# Editing a nanobody against an actinomycete acyl carrier protein

Target, an acyl carrier protein from Actinomycetes: MSPSPVVRTDAAGIADWLHGRIAAFADLAPDSFTDEARFTDLGFTSVYALVLCGEIEDTFGIEVEPNMIWDYPTVRELAAALAELP

Starting nanobody, numbered sequentially along the chain: QVQLVESGGGLVQPGGSLRLSCAASGFGFTVRRMGWYRQAPGKQRELVARFRSTGSTKYADSVKGRFTISGDNAKNTVYLQMNSLKPEDTAVYYCNALVRFLGPPLEVADYWGQGTQVTVSS

Backbone model:
Amino acid sequence: MSPSPVVRTDAAGIADWLHGRIAAFADLAPDSFTDEARFTDLGFTSVYALVLCGEIEDTFGIEVEPNMIWDYPTVRELAAALAELP
Amino acid sequence: QVQLVESGGGLVQPGGSLRLSCAASGFGFTVRRMGWYRQAPGKQRELVARFRSTGSTKYADSVKGRFTISGDNAKNTVYLQMNSLKPEDTAVYYCNALVRFLGPPLEVADYWGQGTQVTVSS
Repeated sequence: MSPSPVVRTDAAGIADWLHGRIAAFADLAPDSFTDEARFTDLGFTSVYALVLCGEIEDTFGIEVEPNMIWDYPTVRELAAALAELP
Repeated sequence: QVQLVESGGGLVQPGGSLRLSCAASGFGFTVRRMGWYRQAPGKQRELVARFRSTGSTKYADSVKGRFTISGDNAKNTVYLQMNSLKPEDTAVYYCNALVRFLGPPLEVADYWGQGTQVTVSS
């Protein structure tokens, strides 16, 4: 059994990961939005926020409260916040 | 390099018990989560139990009340006590650990053990 792909835990690496996940959720081309776009402008619903929290927890092993998505409502802001968690 | 070392599998009669253990060895990481998955022939791998370094646990519905996961963060070790074993518990049990590397590049990665066979049969 091979190890899963590694994922970076610095802000830039988390942002890259978030960008790709959000593009996949929203069926968007990766070049169609920037990390400064607000999640609500990308069509995020409460359901998407909960799915994203679960994927963050599965990938990085940290618990994410649902309101964190709204407190840090862009890829850049959320990645920075996640990079600071122990 | 991270290595997971599993032990404790074997053959047991229905109603019996087994205790699995798994230790993550190596340097330069902390463990954020450890757990056990199982895969029976012809089936998808499924979560059995998960232990986070915070102490929180999660169990598959099929094992609640029979299996108990516990951990020793100082030793990067997780244990699975399996009681009241049933034939449907027969599977290869895989240890999983999510590790956070402390030095550059800063990363998380999942590691998997090679698996230990648990067989429940009369």

All structures, and all judgments of whether binding rose, fell or held steady, were computed rather than measured.

## Round 1: D110I

D110, in the binder's CDR3, made a backbone-to-backbone hydrogen bond with target S4. D110I was predicted to be advantageous and became the running best.

I110 only grazed S4, but binder L98 gained packing against target G61, and binder E107 a backbone hydrogen bond to target T9. Removing a negative charge may have helped against this acidic protein, though the local contacts did not explain the gain.

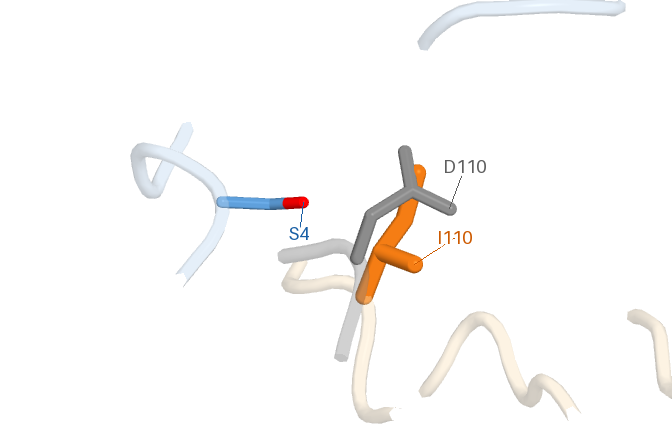
D110I beside target S4, with the old side chain in gray, the new one in orange and target residues in blue. The close-ups each come from a single predicted structure, whose polar contacts are dashed; the text follows the consensus of the predictions, so the two can differ.

## Round 2: R52F

In CDR2, R52 formed a salt bridge with target E57 and lay against E63. With R52F, computed binding went up, and the edit was kept.

F52 packed against target E57, G61 and E63. Binder R50 now formed salt bridges with target E57 and D58, and binder K58 with E57, although E107 lost its bond to T9. The ring probably covered the surface exposed at the glycine while its neighbours took over the charge pairing.

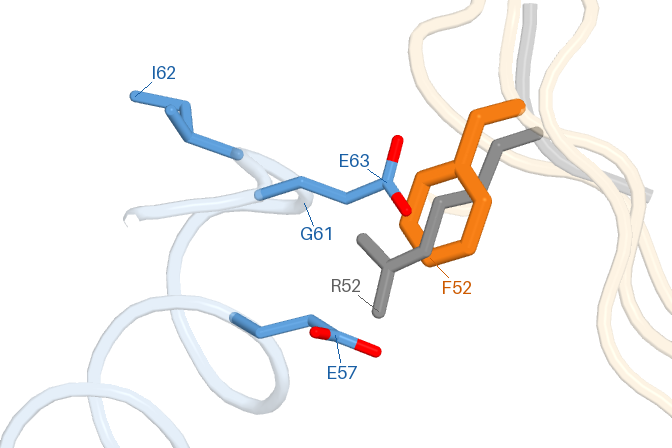
R52F with target E57, G61, I62 and E63.

## Round 3: R32L

R32, in CDR1, hydrogen-bonded to the backbone of target F60, L85 and P86 and rested on G61 and I62. The R32L variant was a far poorer predicted binder and was dropped.

No reliable binding arrangement emerged. Leucine's side chain cannot donate hydrogen bonds, so it likely left the target's backbone carbonyls without a partner.

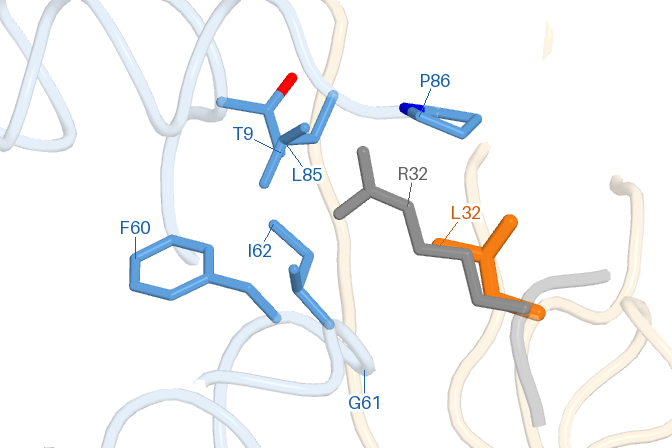
R32L near target F60, G61, I62, L85 and P86.

## Round 4: F52E/V108L

Binder F52 covered target E57, G61 and E63. V108, in CDR3, paired its backbone with target V7 and packed against V7, T9 and F60. F52E/V108L underperformed badly in silico, leaving the running best unchanged.

The complex could not be modelled with confidence. Glutamate may have been repelled by E57 and E63, or leucine may have crowded the space valine filled; the pair could not separate these effects.

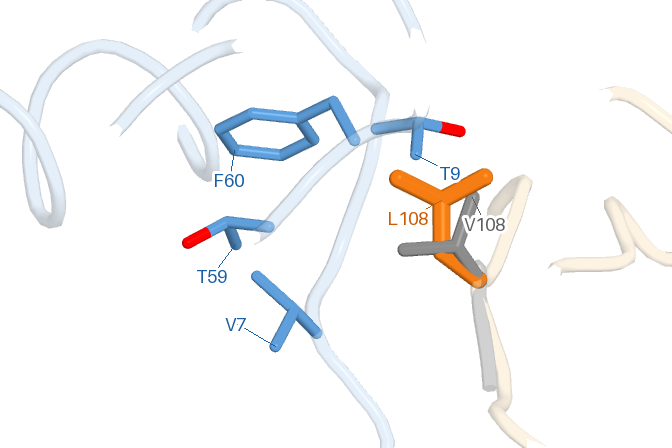
V108L laid onto the earlier design's pose, with target V7, T9, T59 and F60.

## Round 5: R32M/E107V

Binder R32 reached the target backbone at F60, L85 and P86, while E107, in CDR3, lay against target V6 and V7. R32M/E107V was predicted to be severely damaging and was discarded.

The binder's placement was again uncertain. Methionine is long and flexible but lacks arginine's hydrogen-bond donors, which fitted round 3, although E107V may also have contributed.

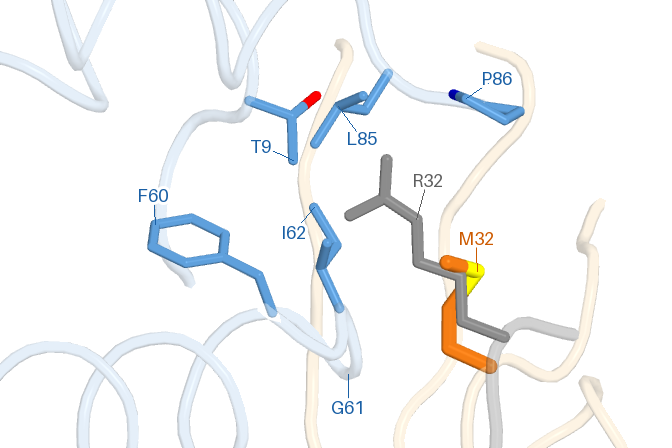
R32M near target F60, G61, I62, L85 and P86.

## Round 6: L98K

L98, in CDR3, sat against target F60 and G61, where a helix ends. Computed binding went down sharply with L98K, so leucine stayed.

The prediction settled on no trustworthy pose. Lysine would probably have had to shed water to lie against F60, a cost that the target's overall negative charge need not repay.

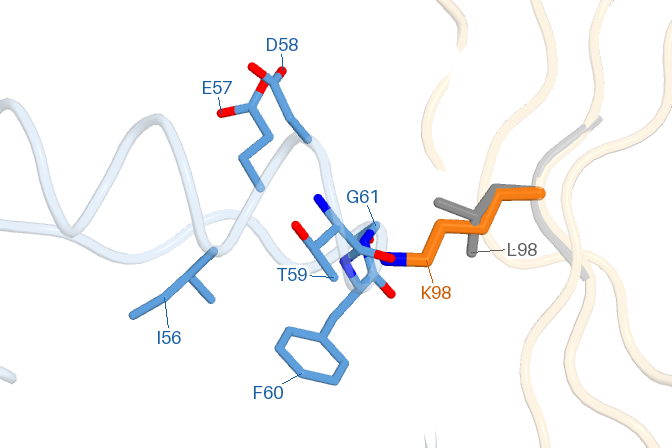
L98K laid onto the earlier design's pose, with target residues I56 through G61.

## Round 7: R33Y/L106P

R33, in CDR1, hydrogen-bonded to the backbone of target E57, and L106, in CDR3, made backbone hydrogen bonds with target T9. R33Y/L106P was superior by the score and became the running best.

Y33 bonded to the backbone of target D58 and packed on D58 and G61. P106 kept the bonds to T9 and added contact with D10. Binder K58, L98 and P105 gained packing on target E57, T59 and R8, respectively, while binder R32 let go of I62, L85 and P86. Tyrosine may have covered the helix end better and proline may have stiffened the loop, but neither was tested alone.

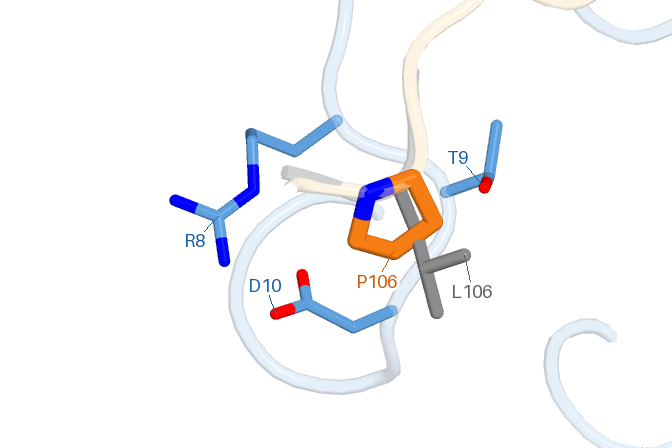
L106P with target R8, T9 and D10.

## Round 8: V108Y

Binder V108 held its backbone pairing with target V7 and touched T9. V108Y was far inferior by the score and was not kept.

No dependable complex was obtained. Tyrosine was probably too bulky for this spot, and valine's preference for an extended backbone may also have mattered.

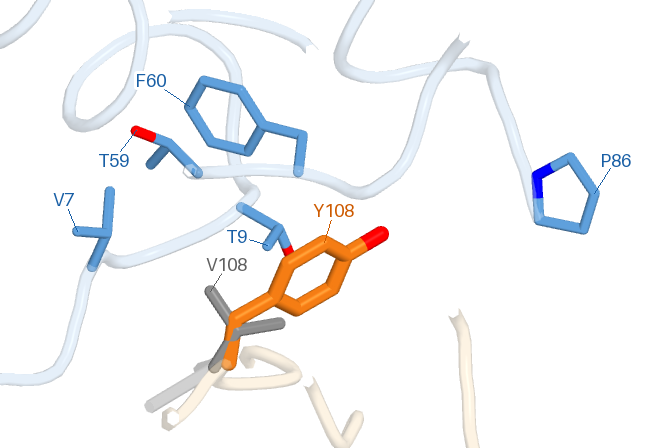
V108Y among target V7, T9, T59, F60 and P86.

## Round 9: A109D

A109, in CDR3, rested against target V6. A109D gave a much poorer predicted binder, and alanine was retained.

D109 still touched V6, but the binder shifted on the target. A carboxylate against a nonpolar side chain was a likely mismatch, perhaps enough to disturb the neighbouring backbone pairing.

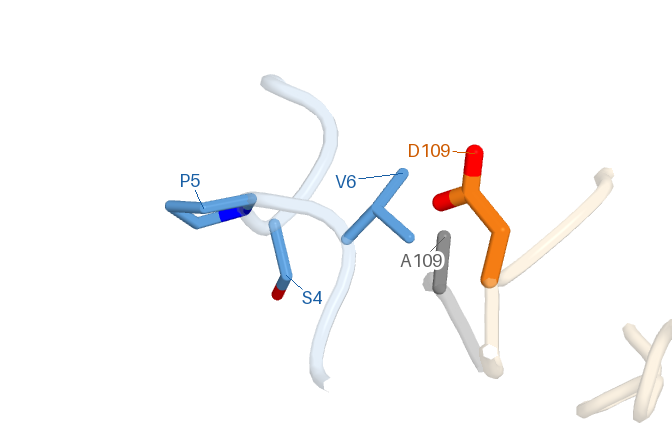
A109D beside target S4, P5 and V6.

## Round 10: Y33D/P105L

Binder Y33 bonded to the backbone of target D58 and covered D58 and G61, while P105, in CDR3, leaned on target R8. Y33D/P105L underperformed by a wide margin in silico and was set aside.

D33 only brushed G61, and L105 scarcely reached R8. Binder L98 lost target T59, although binder R32 and R50 picked up contacts. Trading a ring for a short acid near target E57 and D58 was a plausible cause, but P105L could have shared the blame.

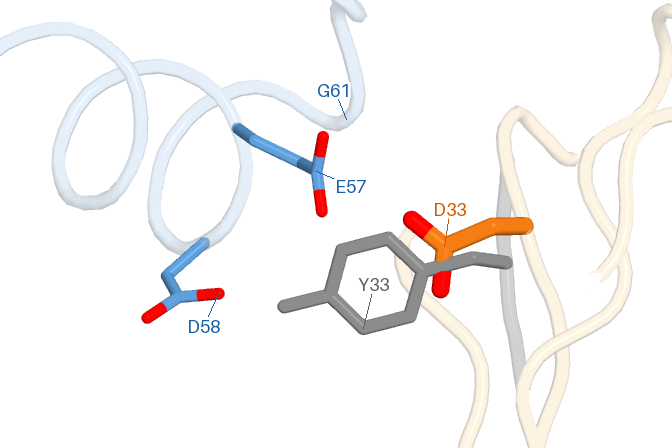
Y33D with target E57, D58 and G61.

## Round 11: V108F

Binder V108 lay against target T9, its backbone bonded to V7. With V108F, computed binding went down steeply, and the running best stood.

F108 kept those contacts and reached target F60, and binder R32 regained its bond to P86. However, binder E107 lost its packing on target V7 and R8, and A109 lost V6. The ring seemed to pry its neighbours off the target, consistent with the other larger residues tried here.

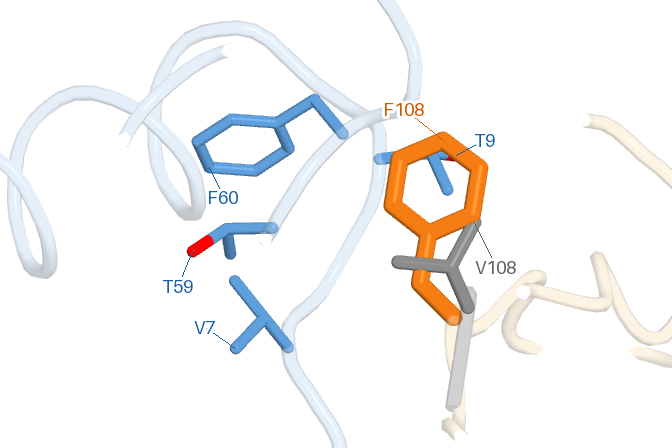
V108F among target V7, T9, T59 and F60.

## Round 12: F52R/P106D

Binder F52 packed on target E57, G61 and E63, while P106 bonded to T9 and touched D10. F52R/P106D was predicted to be strongly damaging and was dropped.

R52 formed salt bridges with E57 and E63 but did not cover G61. D106 kept the T9 bonds without packing on D10. Binder K58 lost target E57, and P105 lost R8. As in round 2, arginine may have competed with K58, while the new aspartate may have been repelled by D10.

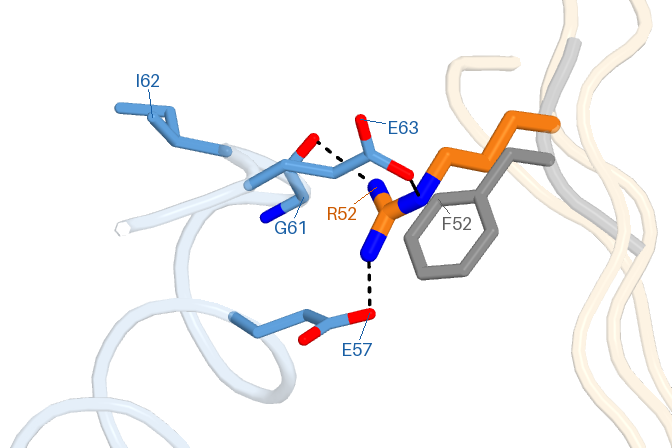
F52R with target E57, G61, I62 and E63.

## Round 13: F52D/P106H

The same positions changed again: binder F52, over target E57, G61 and E63, and P106, beside T9 and D10. F52D/P106H was far inferior by the score and was not carried forward.

The model gave no convincing placement. An acid between target glutamates was suspect, as in round 4, but losing proline's rigidity could also have hurt.

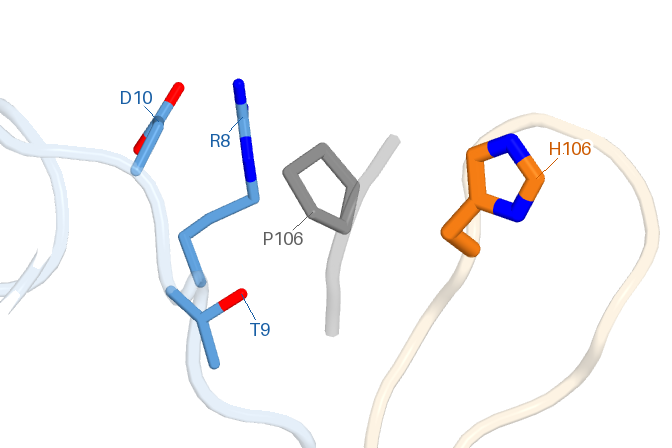
P106H laid onto the earlier design's pose, with target R8, T9 and D10.

## Round 14: I110F

By this stage, binder I110 made backbone hydrogen bonds with target S4. I110F was a poorer predicted binder, so isoleucine remained.

F110 kept a hydrogen bond to S4 but lost the backbone-to-backbone pairing, and binder A109 came off target V6. Isoleucine's branched shape probably suited this extended stretch better than either aspartate or a large ring.

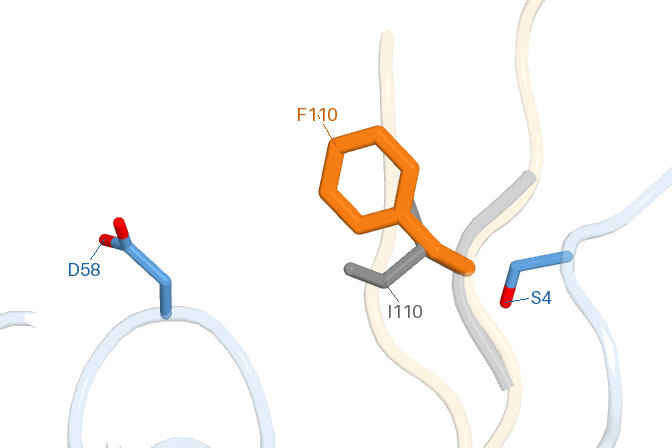
I110F with target S4 and D58.

## Round 15: R100S

R100, in CDR3, made only glancing contact with target T9. R100S outperformed the running best in silico and replaced it.

S100 had no consistent contact with the target, so the contacts did not explain the improvement. A smaller side chain may simply have let the loop settle more easily.

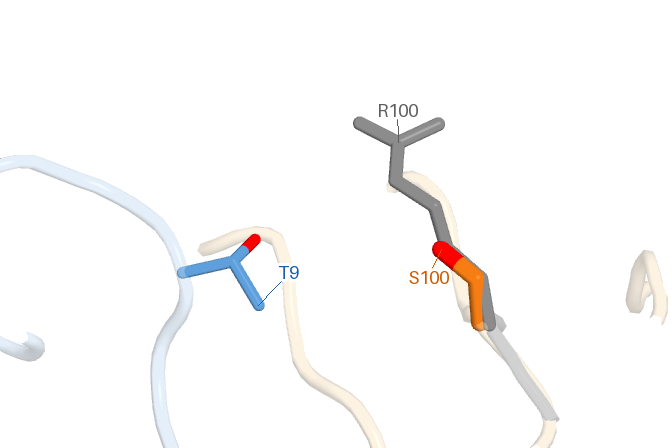
R100S near target T9.

## Round 16: L98I/P105S

Binder L98 packed on target T59 and F60, and P105 on R8. L98I/P105S was predicted to be tolerated, with computed binding about level, and the running best was unchanged.

I98 kept both contacts, whereas S105 had no lasting partner. Binder Y37 gained a hydrogen bond to target D58, R50 packed on E57 and F52 on I62, but binder Y33 lost D58 and V108 lost its packing on V7. Unlike lysine, isoleucine apparently preserved the nonpolar fit, and the other changes may have cancelled out.

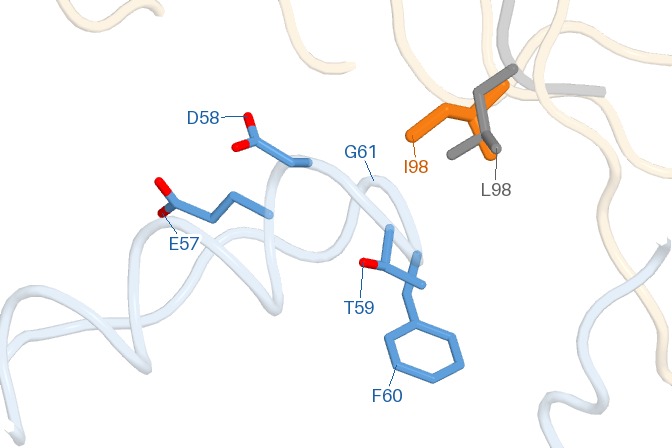
L98I with target residues E57 through G61.

## What this target wants from a binder

The overall best design came from round 15 and carried R33Y/R52F/R100S/L106P/D110I. It was a far better predicted binder than the start, with a confidently modelled interface.

Final sequence: QVQLVESGGGLVQPGGSLRLSCAASGFGFTVRYMGWYRQAPGKQRELVARFFSTGSTKYADSVKGRFTISGDNAKNTVYLQMNSLKPEDTAVYYCNALVSFLGPPPEVAIYWGQGTQVTVSS

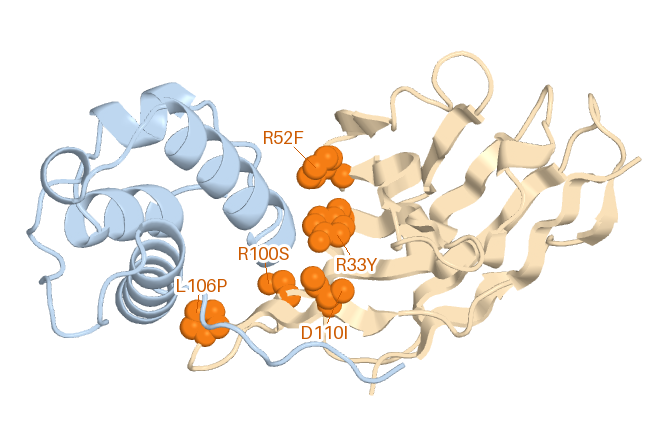
The final complex, with the target in pale blue, the binder in pale orange and side chains that differ from the start as orange spheres.

The predictions favored a CDR3 running along the target's N-terminal segment, with binder P106, V108 and I110 pairing backbones with target T9, V7 and S4. They preferred compact, nonpolar side chains there: valine at 108, alanine at 109, isoleucine at 110 and, as part of a paired edit, proline at 106. Serine beat arginine at 100, outside the steady contacts. Binder framework residues R45, Y94 and W112 also met target M1, but were never varied.

Around the helix end, from target E57 to E63, the predictions favored phenylalanine at binder 52, tyrosine at 33 (introduced alongside P106) and leucine or isoleucine at 98. Binder R32 supplied a hydrogen bond to the backbone of target F60, while binder R50 and K58 paired with the acidic side chains.

The modelled results argued against bulk at binder 108 and 110, lysine at 98, aspartate at 109 and nonpolar replacements for R32. Acids at 33, 52 and 106 also looked unfavorable, though each was tried only alongside another edit.